Substitutions in a minibinder against an NADPH-dependent FMN reductase-like protein

The starting design was a 63-residue minibinder set against an NADPH-dependent FMN reductase-like domain-containing protein from Actinomycetota. All structures and binding effects described here were computed, not measured.

Target sequence: MTPSFRAIAFSGSLRNGSSNTALVRMAQRLAPPELHIEIIDWVHELPWMNPDLETDPPEPVQRWWNALREADALIVGMPEYNWNPTPLAKNALDWATRPPDDRAINGTAVAFLSSAGRAGGANSQGNIGTILGYMGAIVVDEPPVRLSLVADRINADGTTDDPEIEAAVSAKLDAVVAALHARPS

Starting design: QPAYLSFDSSKYDLDPGMSDAEWIRKLEQYAEQAAANGDYEESAQLIELVEHDKKYLPNWKDQ

This is the structural model for those sequences.
Amino acid sequence: MTPSFRAIAFSGSLRNGSSNTALVRMAQRLAPPELHIEIIDWVHELPWMNPDLETDPPEPVQRWWNALREADALIVGMPEYNWNPTPLAKNALDWATRPPDDRAINGTAVAFLSSAGRAGGANSQGNIGTILGYMGAIVVDEPPVRLSLVADRINADGTTDDPEIEAAVSAKLDAVVAALHARPS
Amino acid sequence: QPAYLSFDSSKYDLDPGMSDAEWIRKLEQYAEQAAANGDYEESAQLIELVEHDKKYLPNWKDQ
Repeated sequence: MTPSFRAIAFSGSLRNGSSNTALVRMAQRLAPPELHIEIIDWVHELPWMNPDLETDPPEPVQRWWNALREADALIVGMPEYNWNPTPLAKNALDWATRPPDDRAINGTAVAFLSSAGRAGGANSQGNIGTILGYMGAIVVDEPPVRLSLVADRINADGTTDDPEIEAAVSAKLDAVVAALHARPS
Repeated sequence: QPAYLSFDSSKYDLDPGMSDAEWIRKLEQYAEQAAANGDYEESAQLIELVEHDKKYLPNWKDQ
């Protein structure tokens, strides 16, 4: 079956063995047939967000904007540092809200998968999700994937022995597909 | 849905600088408030989360 929708996904972590990178792999494995998830590993090539760069954007910025515009959805494995996204994720998402007159994220469905400490990622997801919604993204908030203190249940290859984690990720992906079907044509 | 998959700390007066002990005490207080308000599903979720956090933050009493 040819998938109806394309997603790109990235991990907001550069750390070896990050459970957030593992969550992105899990999402790719669990994706319903309608959704093709391409994991990208080059968002670290983006320069730090700098408005001076927008009028003649460097190649990594052009590549990022093109990838977002070609995708139906963006899935972010997003660690929570100090109740905010990691610098890597924040920078990629800041660039996604540019340029101001033709935002790359506009009309894109966005979902977050977090493996975090005791707070589970709710503050970072809420903070950046609110901004992305203002910038025209379709933020798929429900059902949540905000894993609290269970990083050790997720294997690096995106497998887990915890069926509740798999069910939560699958339910989020189903919600992404549902949001894509509900978009105005 | 287990509380450890879906907890929304932004709904509560919590902060990242709290000790684990303060964090757990606050969650227990919010569970009591929810029950007193008749919000029994919320109270049950918070109690589940307290039990989860006590298990995974084993030194919480030392903080």

The binder's N-terminal loop ran along a target strand, with Tyr4 and Leu5 pairing backbone to backbone with target Ser148 and Arg146. Farther on, the backbones of binder Pro16, Met18 and Ser19 hydrogen-bonded to target Arg118, which also formed a salt bridge with Asp20 in the binder's first helix. Trp23 in that helix rested on target Trp83, Arg118 and Ala119, while the second helix met target Ser148, Leu149 and Arg153. Each variant was made from the best design at that point, called the parent.

1. Histidine in place of Pro2, tryptophan in place of Pro16 and phenylalanine in place of Asp53 made predicted binding much weaker. Both new loop residues kept the prolines' contacts, and Phe53 in the second helix packed against target Arg118 and Leu149, which aspartate had only grazed. Elsewhere, binder Asp8 gained a salt bridge to target Arg146, but the Ser6 and Phe7 backbones lost their hydrogen bonds to it, and Tyr4 lost its bond to target Asp162. A disturbed N-terminal loop may have outweighed the gains.

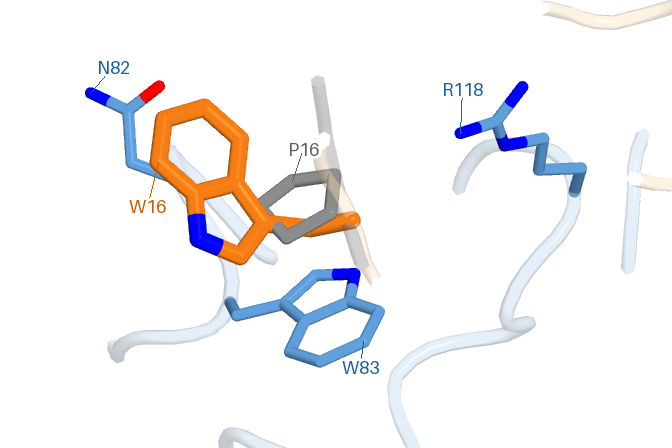
Tryptophan in place of Pro16 near target Trp83 and Arg118, with the old side chain gray, the new one orange and target residues blue. These views use one predicted model apiece and draw its polar contacts as dashes; only those that persist from model to model count as bonds in the text.

2. Methionine in place of Tyr4, tryptophan in place of Ser6 and tyrosine in place of Ser9 left predicted binding about the same. Met4 kept the backbone pairing but gave up contacts with target Val150, Arg153 and Asp162. Along the same loop, Trp6 added backbone pairing with target Arg146, and Tyr9 exchanged a hydrogen bond to target Asn123 for one to the Arg118 backbone. Gains and losses may have cancelled.

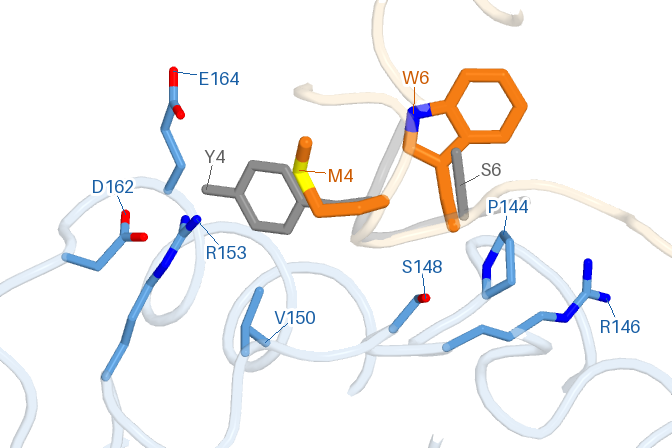
Methionine in place of Tyr4 and tryptophan in place of Ser6, near target Arg146, Ser148, Arg153 and Asp162.

3. Tyrosine in place of Leu5, glutamine in place of Asp15 and arginine in place of Met18 were predicted to impair binding severely. The variant could not be placed reliably on the target. Of these loop residues, Leu5 had nestled against target Leu147, Glu164 and Ile165, where a larger, more polar ring might fit poorly, though its effect was not isolated.

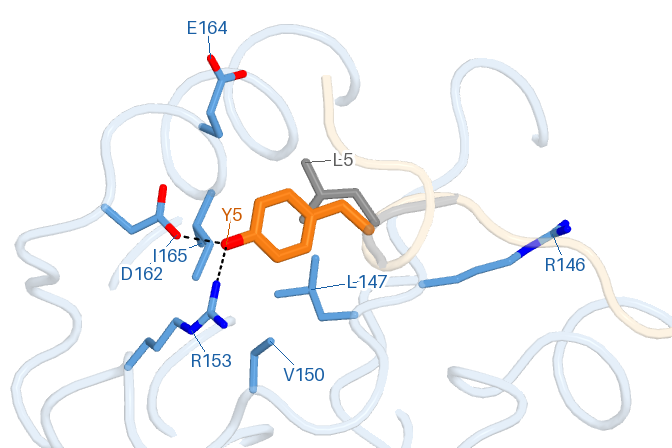
Tyrosine in place of Leu5, near target Leu147, Glu164 and Ile165.

4. With tryptophan in place of Tyr4, leucine in place of Phe7 and glycine in place of Asp8, predicted binding was far weaker. No dependable binding arrangement emerged. Tyr4 had hydrogen-bonded to target Arg153 and Asp162, the Phe7 backbone had bonded to Arg146, and Asp8 had touched Ala122. Losing the tyrosine hydroxyl or loosening the loop with glycine could have contributed.

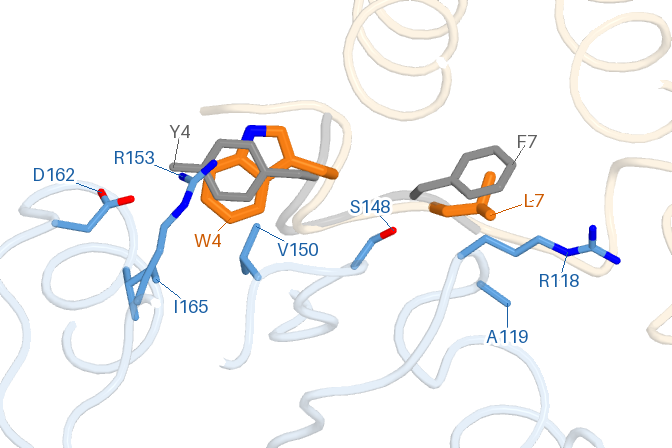
Tryptophan in place of Tyr4 and leucine in place of Phe7, near target Ala119, Arg153 and Asp162.

5. Isoleucine in place of Leu14 weakened predicted binding. Both side chains only brushed target Trp83 from the loop, so the contacts did not explain the result.

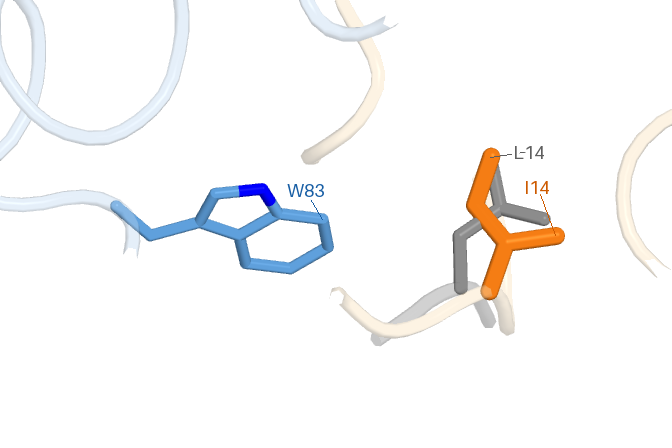
Isoleucine in place of Leu14, beside target Trp83.

6. Valine in place of Tyr56 made little difference to predicted binding. This second-helix position still packed against target Leu149 but no longer hydrogen-bonded to Arg153, suggesting that the bond was dispensable.

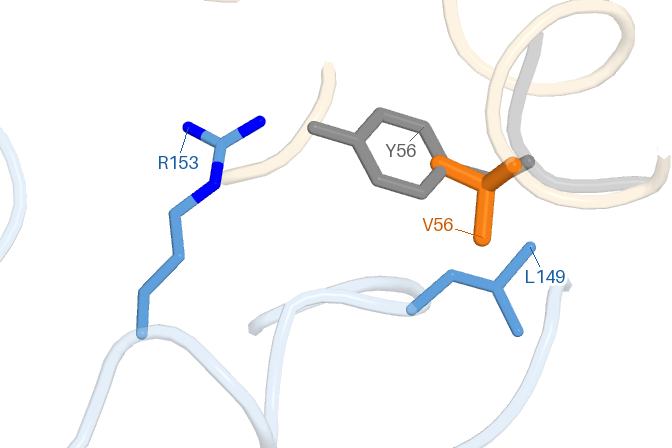
Valine in place of Tyr56, with target Leu149 and Arg153.

7. Threonine in place of Ser10 was predicted to improve binding. Serine had scarcely reached target Asn123, whereas threonine packed against both Ala122 and Asn123, and binder Asp8 left Ala122. The extra methyl group probably gave the loop a closer fit to this target helix. This variant became the parent.

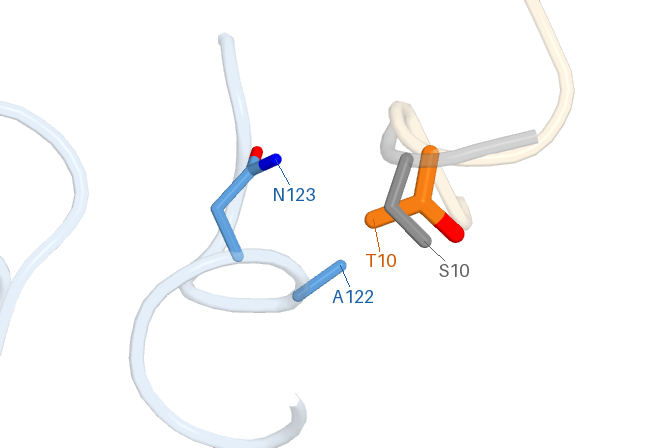
Threonine in place of Ser10, with target Ala122 and Asn123.

8. Isoleucine in place of Leu5, phenylalanine in place of Trp23 and leucine in place of Asp53 gave stronger predicted binding. Ile5 kept leucine's contacts and also reached target Ala168. Phe23 stayed on target Arg118 and Ala119 but lost Trp83, Leu53 settled against Arg118, and binder Gln1 gained packing with target Pro144. Better nonpolar fit was a plausible cause, although no single substitution could be credited. All three passed into the new parent.

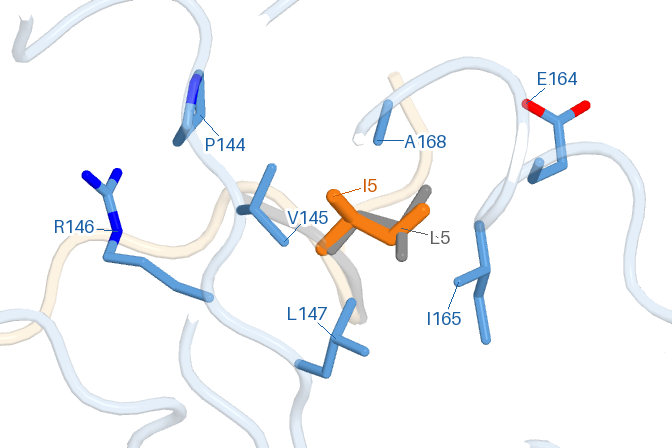
Isoleucine in place of Leu5, among target Leu147, Glu164, Ile165 and Ala168.

9. Phenylalanine in place of both Tyr4 and Leu14, with glycine in place of Asp15, sharply weakened predicted binding. The variant's position on the target was uncertain. In the parent, Tyr4 had hydrogen-bonded to target Arg153 and Asp162, Leu14 had come to rest on Trp83, and Asp15 had made little contact. The missing hydroxyl, added bulk and greater loop flexibility were all possible causes.

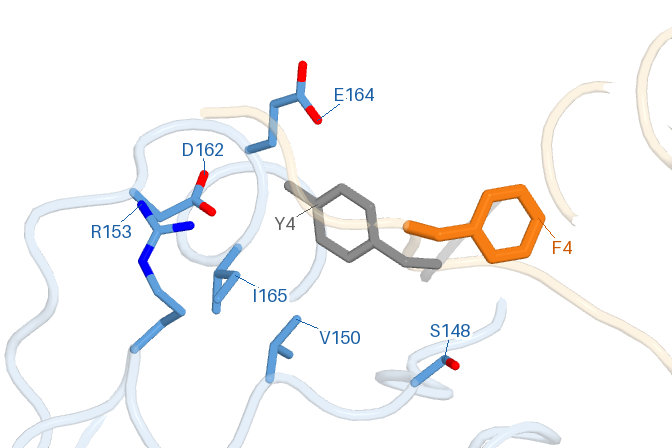
Phenylalanine in place of Tyr4, near target Val150, Arg153 and Asp162.

10. With tyrosine in place of His52, predicted binding was essentially unchanged. From the second helix, tyrosine kept the hydrogen bond to the target's Ser148 backbone and added bonds to the Leu149 backbone and Arg153. Binder Tyr4 and Tyr56 lost their own bonds to that arginine, so the contacts seemed to have been redistributed without net benefit.

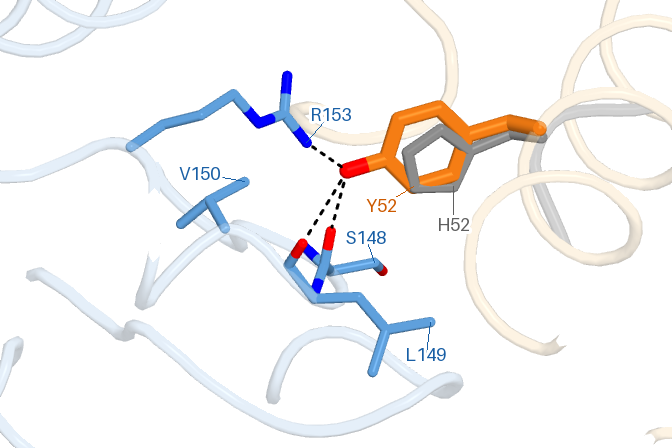
Tyrosine in place of His52, with target Ser148, Leu149 and Arg153.

11. Lysine in place of Leu53 was predicted to impair binding greatly. Leucine had lain against target Arg118, and the variant yielded no trustworthy complex. Replacing a nonpolar contact with a positive charge beside that arginine probably caused repulsion.

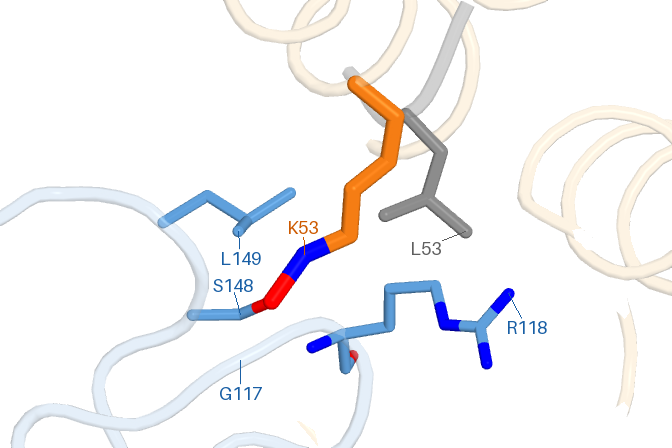
Lysine in place of Leu53, near target Arg118, Ser148 and Leu149.

12. Aspartate in place of Pro16 left predicted binding about level with the parent's. It preserved the loop's packing on target Trp83 and backbone bond to Arg118, and added a hydrogen bond to Trp83. That gain may have been offset as binder Ser19 lost its bond to target Arg118 and Phe23 lost contact with target Ala119.

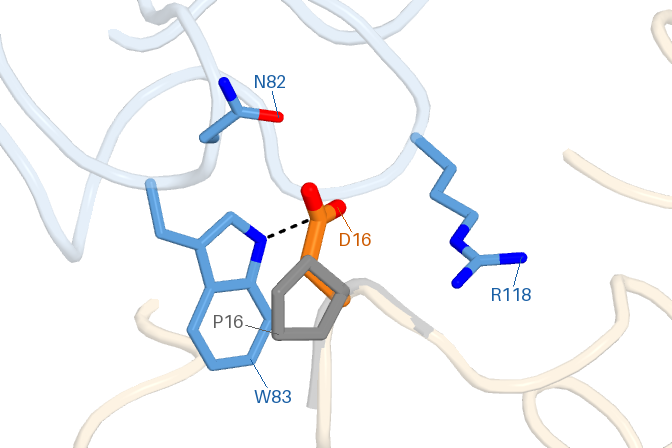
Aspartate in place of Pro16, beside target Asn82, Trp83 and Arg118.

13. Tyrosine in place of Phe7, histidine in place of Phe23 and asparagine in place of His52 made predicted binding much weaker. The modelled complex was too uncertain to interpret. Both phenylalanines had packed against target Ala119 in the parent, and His52 had bonded to the target's Ser148 backbone. More polar rings may have suited the alanine poorly, or the shorter asparagine may have missed its partner.

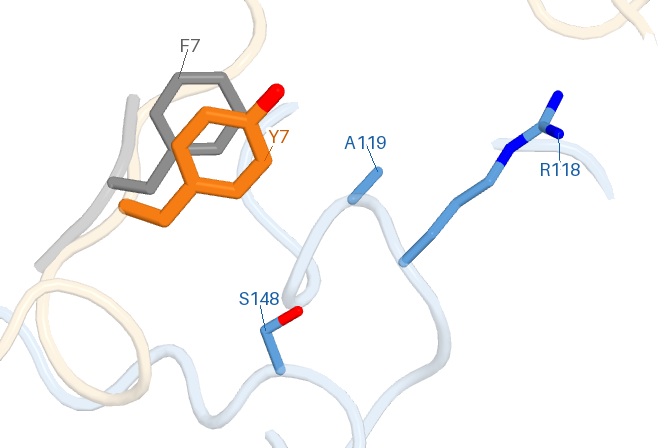
Tyrosine in place of Phe7, near target Arg118, Ala119 and Ser148.

14. Glutamate in place of Tyr4 caused a large drop in predicted binding. No reliable placement was found. The substitution removed the ring that had covered target Val150 and would have put a negative charge near target Asp162 and Glu164. Since uncharged methionine had been tolerated in variant 2, albeit with other changes, repulsion was a reasonable inference.

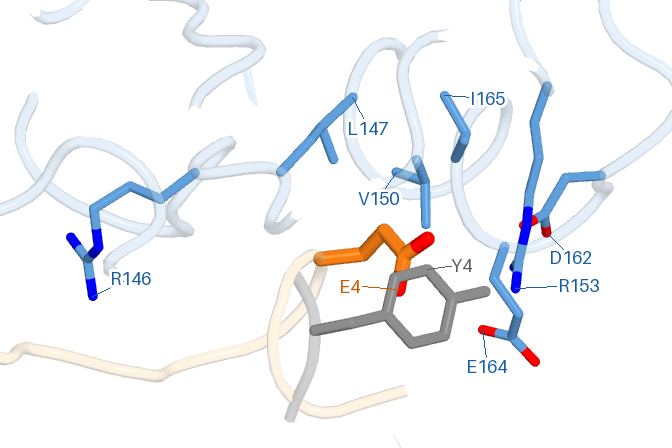
Glutamate in place of Tyr4, overlaid on the parent's pose near target Val150, Arg153, Asp162 and Glu164.

15. With phenylalanine in place of Leu49, predicted binding was stronger. Leucine had hardly reached target Ser148 from the second helix, while the larger ring packed against it, probably filling a gap beside the target strand. The substitution was carried forward into the parent.

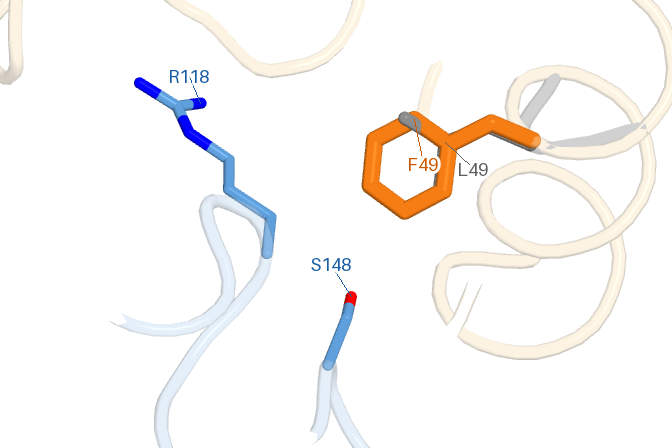
Phenylalanine in place of Leu49, with target Arg118 and Ser148.

16. Phenylalanine in place of Ser9 was predicted to impair binding. The loop traded a hydrogen bond to target Asn123 for packing against Trp83, Ala119, Ala122 and Asn123. Meanwhile, binder Phe23 shifted from target Ala119 to Trp83, and Gln1 lost its packing with target Pro144. The broader contact apparently did not repay these losses, and unlike tyrosine in variant 2, this ring offered no replacement hydrogen bond.

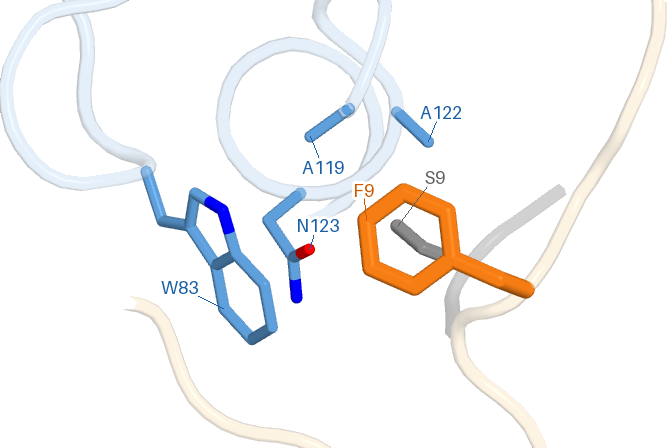
Phenylalanine in place of Ser9, among target Trp83, Ala119, Ala122 and Asn123.

17. Isoleucine in place of Pro2, lysine in place of Tyr4 and asparagine in place of Asp20 gave far weaker predicted binding. Ile2 largely lost proline's contact with target Glu164. Lys4 formed salt bridges with target Asp162 and Glu164, but left Val150 and sat near the positive Arg153. Asn20 reduced the salt bridge with target Arg118 to a hydrogen bond. Any of these costs could have outweighed the new charge pairs.

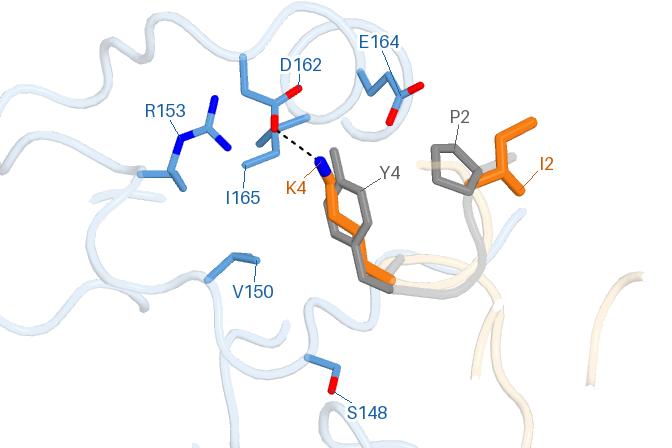
Lysine in place of Tyr4 and isoleucine in place of Pro2, near target Arg153, Asp162 and Glu164.

The best design was variant 15, with predicted binding far stronger than the starting design's and a confidently modelled interface. It carried isoleucine in place of Leu5, threonine in place of Ser10, phenylalanine in place of both Trp23 and Leu49, and leucine in place of Asp53.

Final design: QPAYISFDSTKYDLDPGMSDAEFIRKLEQYAEQAAANGDYEESAQLIEFVEHLKKYLPNWKDQ

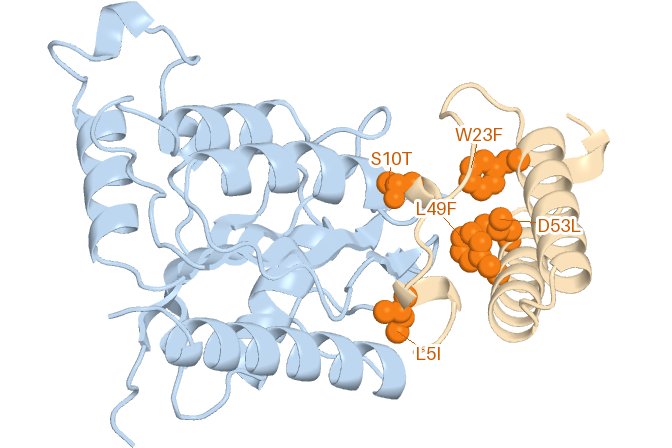
The final complex, with the target pale blue, the binder pale orange and side chains that differ from the start as orange spheres.

Overall, the predictions favored a binder that paired its loop backbone with the target strand from Arg146 to Ser148 and surrounded target Arg118 with backbone hydrogen bonds, an acidic residue at position 20 and nonpolar side chains at 23 and 53. Tyrosine suited binder position 4, where it could pack and hydrogen-bond among mixed charges, and a branched aliphatic residue suited position 5. The clearest individual gains came from closer packing by threonine at 10 and phenylalanine at 49, whereas Ile5, Phe23 and Leu53 were favored as a group. Binder positions 16, 52 and 56 tolerated some change, and extra hydrogen bonds there brought no evident benefit. The predictions argued against glutamate at 4, lysine at 53, phenylalanine at 9 and isoleucine at 14, and less directly against lysine at 4 or tyrosine at 5, which were tried only alongside other substitutions.